Shaping a nanobody to a FeoA-like domain

A binder at this site had to cover greasy side chains while accommodating the polar groups beside them, on a surface assembled from helices, strands and loops. The target was a ferrous iron transporter FeoA-like domain-containing protein from Pseudomonadota, and the binder was a nanobody. All structures and outcomes here were computed, and none was confirmed by experiment.

Target sequence: MSEEAEIESDIGKIYRILSLRKCPLSQRVSLYTRGIIPGKEIRLRQISPLGDPLIVEINQQTFAINRDMWSCFDLEECRS

Starting nanobody, numbered sequentially along the chain: QVQLVESGGGLVQAGGSLRLSCAASGFSIRNATAHWYRQAPGKEREWVAAISSSGGSTHYADSVKGRFTISRDNAKNTVYLQMNSLKPEDTAVYYCNVWARLDPYISMVYWGQGTQVTVSS

Predicted complex (target, then binder):
Amino acid sequence: MSEEAEIESDIGKIYRILSLRKCPLSQRVSLYTRGIIPGKEIRLRQISPLGDPLIVEINQQTFAINRDMWSCFDLEECRS
Amino acid sequence: QVQLVESGGGLVQAGGSLRLSCAASGFSIRNATAHWYRQAPGKEREWVAAISSSGGSTHYADSVKGRFTISRDNAKNTVYLQMNSLKPEDTAVYYCNVWARLDPYISMVYWGQGTQVTVSS
């Protein structure tokens, strides 16, 4: 509940990926394969109506990723 | 060339029925989850229904439960929305939305262009 509300407040914000070190290796490999890597900007576009997965945009492409994957990103907000 | 094309919309009187189709091309929906969304004039896009890749699990927004049925035919690469007991409040552009799995963690998200449904009183 509160974690879902916290993520909803992040909708529309743009972040820079600082690190993926907290992501398990298999998830990190999947992200790197799609070009989702440190230094890239990622925007949280919306949350699935069932609360998972999250819909994100990177390099003008739209992906669905699990909530667990989002929580393991080290992010810095780019715009205020 | 990935494309989702909705069809089956139109004008119908309240109490009537319509069946929407969403035909996918350029990829297989076999391992994809599918959704219908709708957007009424002046309103935000609203989720309507979801169906699992196998078709074994379906979910509906409260506003359409008991009236709408989502289904799929993987052999025809097509998703359907059967809409019964239509109300003027159902008037909207209906969008097909498909999450095509790339690996266990990430799916590619595709949207159709939408089909208009107008329900007259």

At the start, the binder's CDR3 made most of the contacts, spanning the target's helical S26 to R34 and its strand residues T62 to I65. Binder W47 and H59 met the target loop at P49 and L50. Each trial swapped binder residues in the working design, the best one so far, and was compared with it.

In trial 1, predicted binding dropped with the CDR3 swap D103→E. The aspartate had formed a hydrogen bond to target S30 and a salt bridge with target R34, whereas the variant could not be placed reliably. Glutamate keeps the charge but is one carbon longer, so reach may have mattered.

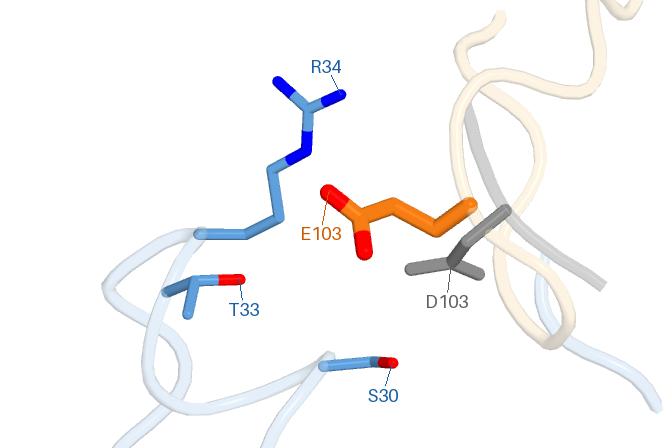
D103→E is shown near target S30, T33 and R34, with the old side chain gray, the new one orange and target residues blue. Each close-up shows one of several predicted models, with close polar atoms joined by dashes; only those that persist from model to model count as bonds in the text.

Trial 2 made W99→Y in CDR3, and predicted binding improved greatly. Tyrosine kept the tryptophan's packing on target S48, P53 and I55 and added A64, although binder I106 lost touch with target M69. The smaller ring probably sat better between the target's loop and strands. This became the working design.

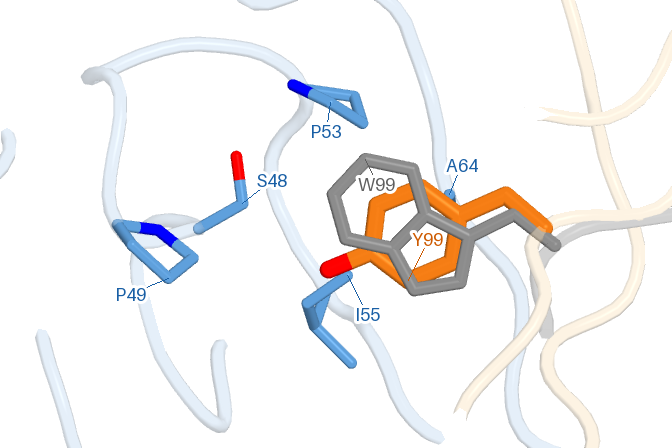
W99→Y is shown with target S48, P49, P53, I55 and A64.

In trial 3, modelled binding after Y99→G and Y105→W, both in CDR3, moved sharply downward. No dependable complex emerged. Glycine removed the ring that had lain on target P53 and I55, while tryptophan removed the hydroxyl from a residue hydrogen-bonded to target S26. Either could have been responsible.

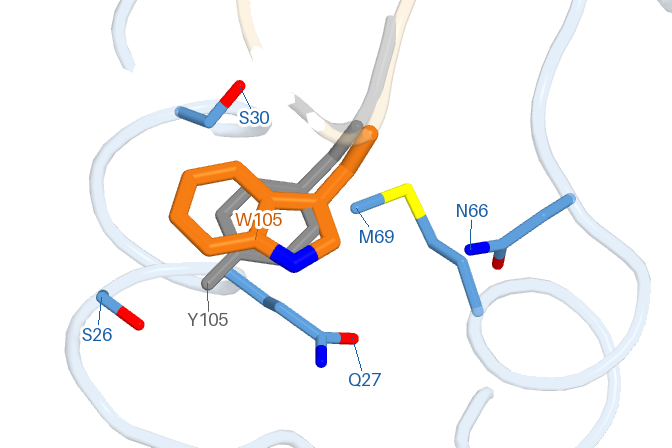
Y105→W is shown with target S26, Q27, S30, N66 and M69.

Trial 4 tested Y105→E, which greatly lowered predicted affinity. The tyrosine had bonded to target S26, rested against S26, Q27 and M69, and paired its backbone with N66. With glutamate the binding geometry was uncertain. A flexible acid was presumably a poor substitute for a broad ring with a polar tip.

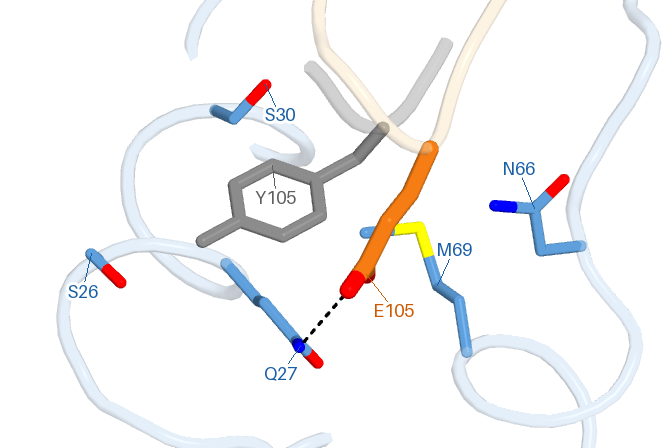
Y105→E is shown with target S26, Q27, S30, N66 and M69.

Given Y99→T in trial 5, predicted binding fell steeply, and the model settled on no trustworthy arrangement. Threonine is short and branches close to the backbone, so it probably could not cover the target's P53 and I55 as tyrosine had.

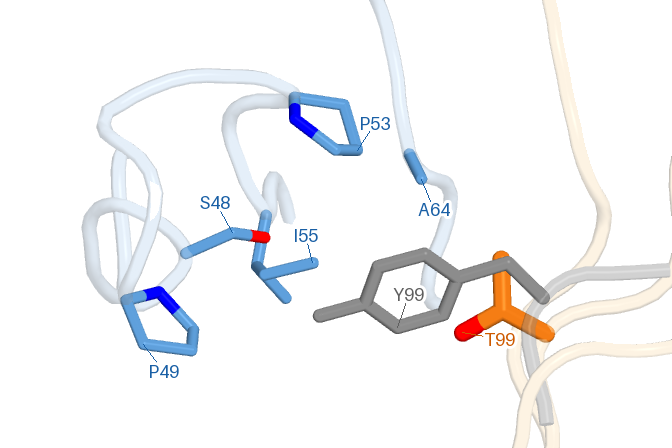
Y99→T is shown with target S48, P49, P53, I55 and A64.

Trial 6 introduced S107→E in CDR3, and computed binding deteriorated badly. The backbone hydrogen bond to target A64 survived, but binder H59 left target L50. A larger side chain may have shifted the nanobody, though the contacts did not establish the cause.

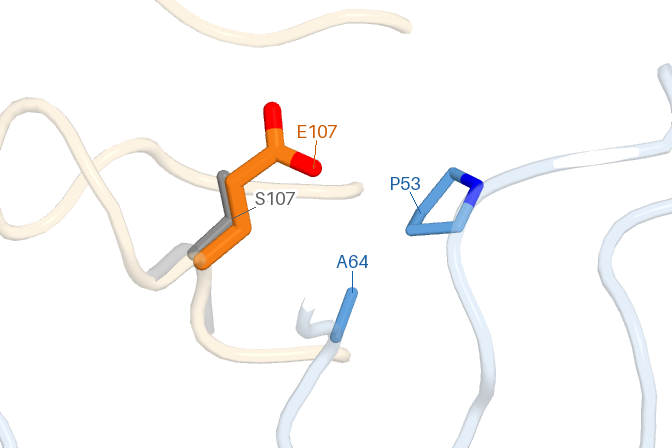
S107→E is shown with target P53 and A64.

In trial 7, modelled binding after Y99→L and D103→S moved far downward. Leucine touched target P53 and A64 but not S48 or I55. Serine kept the hydrogen bond to target S30 but, being uncharged, gave up the salt bridge with R34. Binder Y105 also lost target S26, and binder I106 exchanged target R34 for M69. The missing charge was a plausible cause, but it was not tested alone.

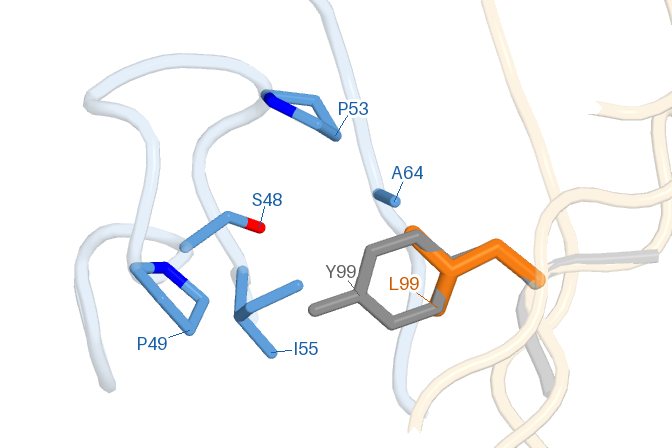
Y99→L is shown with target S48, P49, P53, I55 and A64.

The swap in trial 8, Y99→N, greatly reduced predicted affinity. Asparagine held none of the tyrosine's contacts steadily, and binder I106 regaining target M69 did not make up the loss. A small polar amide seemed ill suited to this largely nonpolar patch.

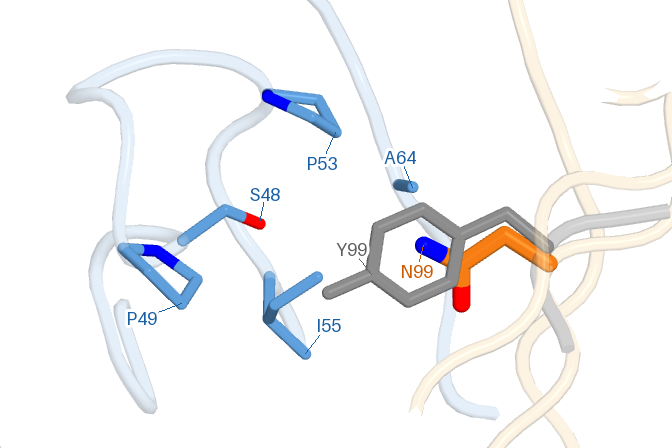
Y99→N is shown with target S48, P49, P53, I55 and A64.

With Y99→L and M108→G in trial 9, predicted binding rose. Leucine packed on target P53 and I55, dropping S48 and A64. Glycine, also in CDR3, gave up the methionine's contact with target F63 and only grazed T62, while binder V109 lost its backbone bond to T62. In return, binder Y105 gained target S30 and binder I106 gained target M69. Glycine's flexibility may have let CDR3 settle against the helices, but neither swap could be credited separately. Both entered the working design.

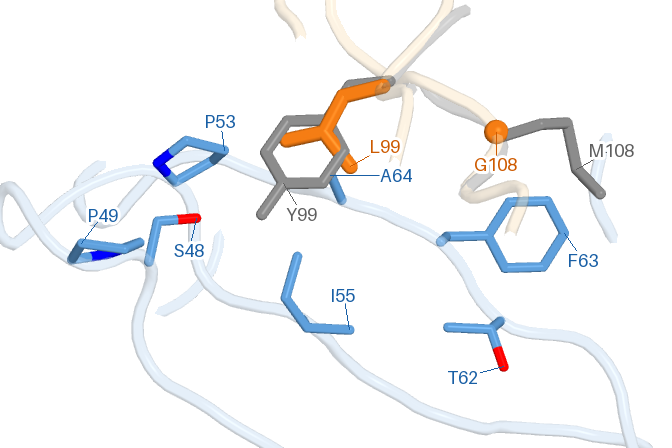
Y99→L and M108→G are shown with target S48, P49, P53, I55, T62, F63 and A64.

Trial 10 combined G108→N and V109→L in CDR3, and computed binding worsened markedly. Asparagine merely brushed target T62 and F63. Leucine kept the valine's contacts with target I55 and T62 but lost F63 and A64, and binder Y105 slipped off target S30. Valine's compact, strand-favoring shape may have fitted better, or the loop may have missed its glycine.

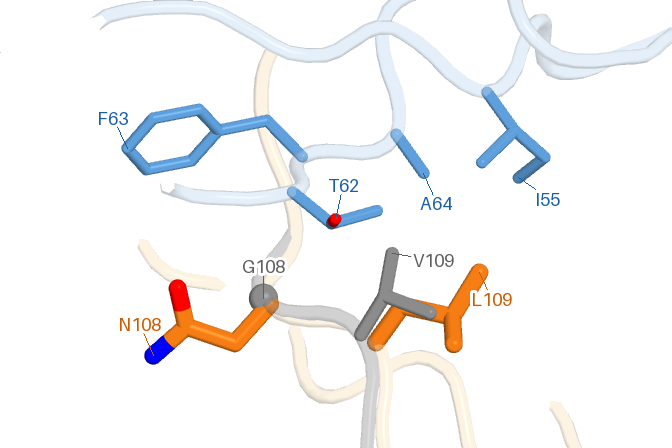
G108→N and V109→L are shown with target I55, T62, F63 and A64.

In trial 11, modelled binding after L99→V and L102→F moved steeply downward. Valine made no lasting contact where leucine had reached target P53 and I55, echoing the other short residues tried there. Phenylalanine, in CDR3, still packed on target R34 and F63, but its backbone bond to R34 disappeared, as did binder D103's salt bridge. Binder V109 recovered its backbone bond to target T62. Both lost reach and disturbance around the arginine could have contributed.

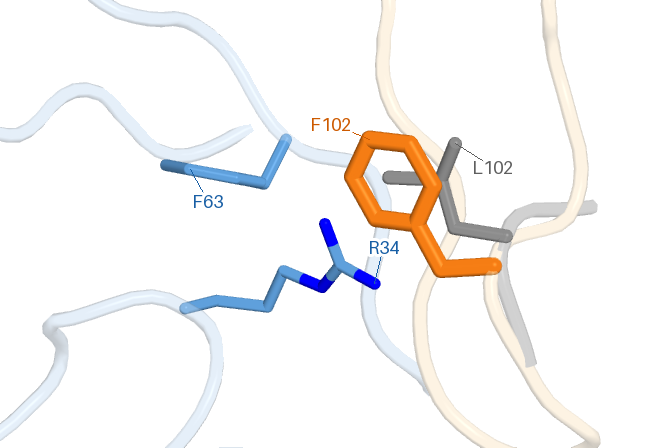
L102→F is shown with target R34 and F63.

Trial 12 applied Y105→E to the current working design, and it cut predicted affinity sharply. This time a complex was resolved. Glutamate hydrogen-bonded to target Q27, paired its backbone with N66 and touched Q27, N66 and M69, but lost S26 and S30. The new polar bonds apparently could not replace the tyrosine's fit along the helix.

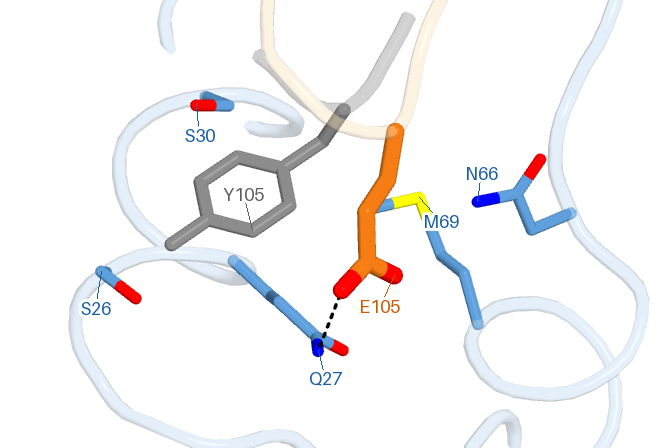
Y105→E is shown with target S26, Q27, S30, N66 and M69.

Given L102→V in trial 13, predicted binding declined. Valine preserved the backbone bond and packing with target R34 but no longer reached F63. This suggested that leucine's extra length was useful for spanning the arginine and the aromatic ring.

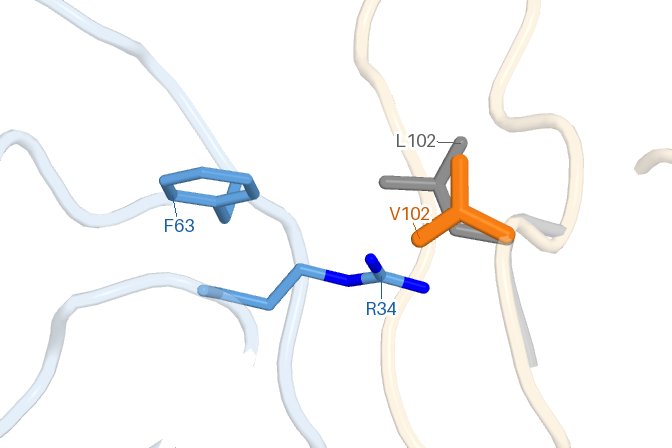
L102→V is shown with target R34 and F63.

Trial 14 made S107→T, and computed binding deteriorated severely. Serine had paired its backbone with target A64, whereas the threonine variant had no reliable placement. Since glutamate had also fared poorly here, the position probably had little room for anything larger than serine.

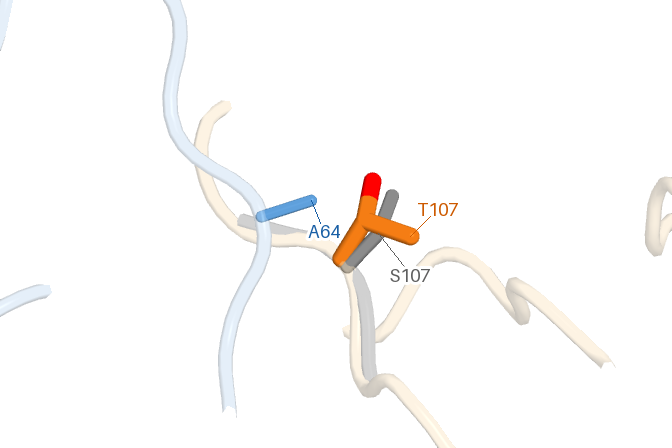
S107→T is shown with target A64.

In trial 15, modelled binding after L99→R and I106→K moved far downward, leaving the docking uncertain. Leucine had covered target P53 and I55, and the CDR3 isoleucine had nestled among target S30, L31, R34, F63, I65 and M69. Both swaps brought positive charge to largely nonpolar surfaces, the lysine also near target R34. The cost of shedding water was a likely penalty, though each swap's share was unknown.

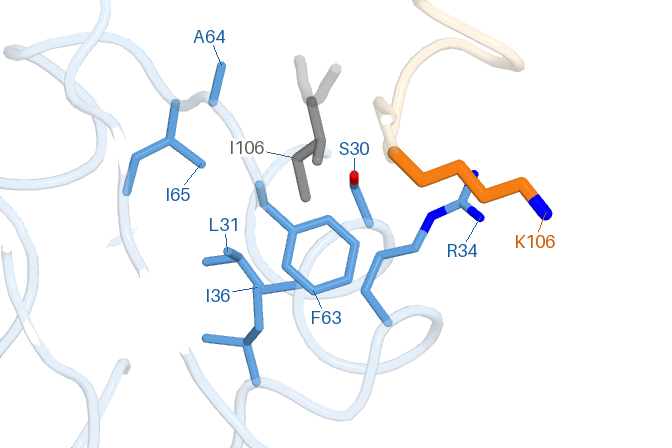
I106→K, laid onto the earlier design's pose, is shown with target S30, L31, R34, I36, F63, A64 and I65.

Trial 16 tested H59→I in CDR2, which lowered predicted affinity. Both residues packed on target L50, so the contacts did not explain the difference. A greasier side chain was not automatically a better partner for leucine.

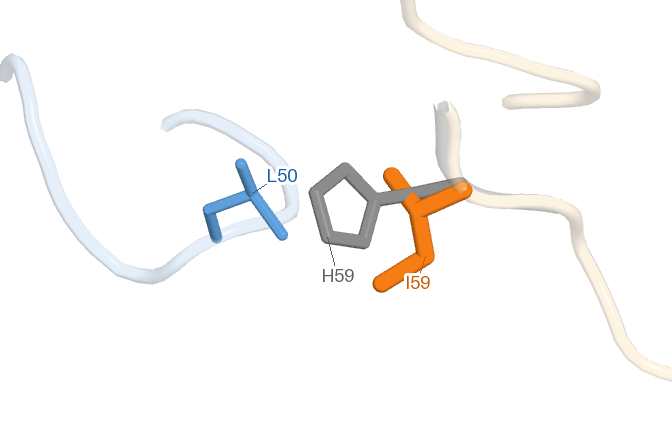
H59→I is shown with target L50.

With S52→R in CDR2 in trial 17, predicted binding rose. Serine had made no steady contact, while arginine packed on target L50 alongside binder H59. No salt bridge appeared, so the gain probably came from the long side chain covering more of the leucine. The swap was kept.

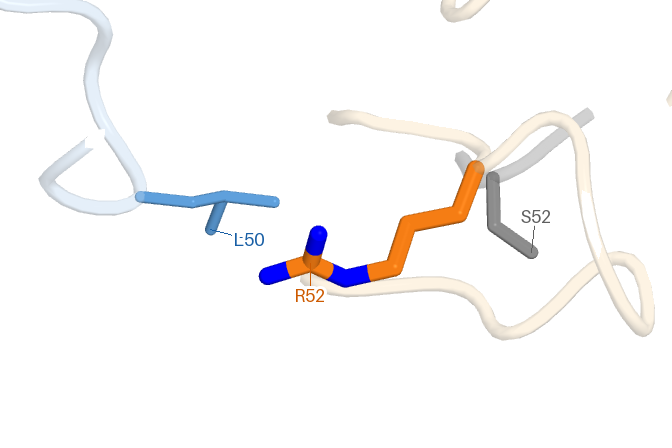
S52→R is shown with target L50.

This design was the best overall. It differed from the start by S52→R, W99→L and M108→G, and was predicted to bind far better, with a confidently modelled interface.

Final nanobody: QVQLVESGGGLVQAGGSLRLSCAASGFSIRNATAHWYRQAPGKEREWVAAIRSSGGSTHYADSVKGRFTISRDNAKNTVYLQMNSLKPEDTAVYYCNVLARLDPYISGVYWGQGTQVTVSS

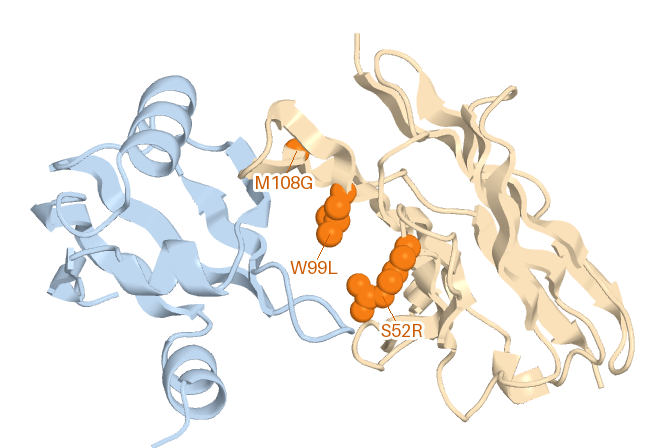
The final complex is shown with the target pale blue, the binder pale orange and the side chains that differ from the start as orange spheres.

For this target, the predictions favored a closely fitted CDR3. Along the target's helices, they favored binder L102 spanning R34 and F63, a short acid at 103 pairing with R34 and S30, tyrosine at 105 against S26, and nonpolar I106 among L31, F63, I65 and M69. Along its strands, they favored a small serine at 107, with its backbone bonded to A64, and compact V109. Binder position 99 needed enough nonpolar surface to reach target P53 and I55, supplied by tyrosine or, together with G108, leucine. At the target loop, binder R52 and H59 covered L50, while H35, Y37 and W47 surrounded P49 and Y37 bonded to nearby Q46.

The predictions disfavored short residues at binder position 99, a longer acid at 103, glutamate at 105, a shorter side chain at 102, larger ones at 107 and isoleucine at 59. Paired swaps also cautioned, less conclusively, against removing the charge at 103, enlarging 102, 108 or 109, and placing positive charges at 99 and 106.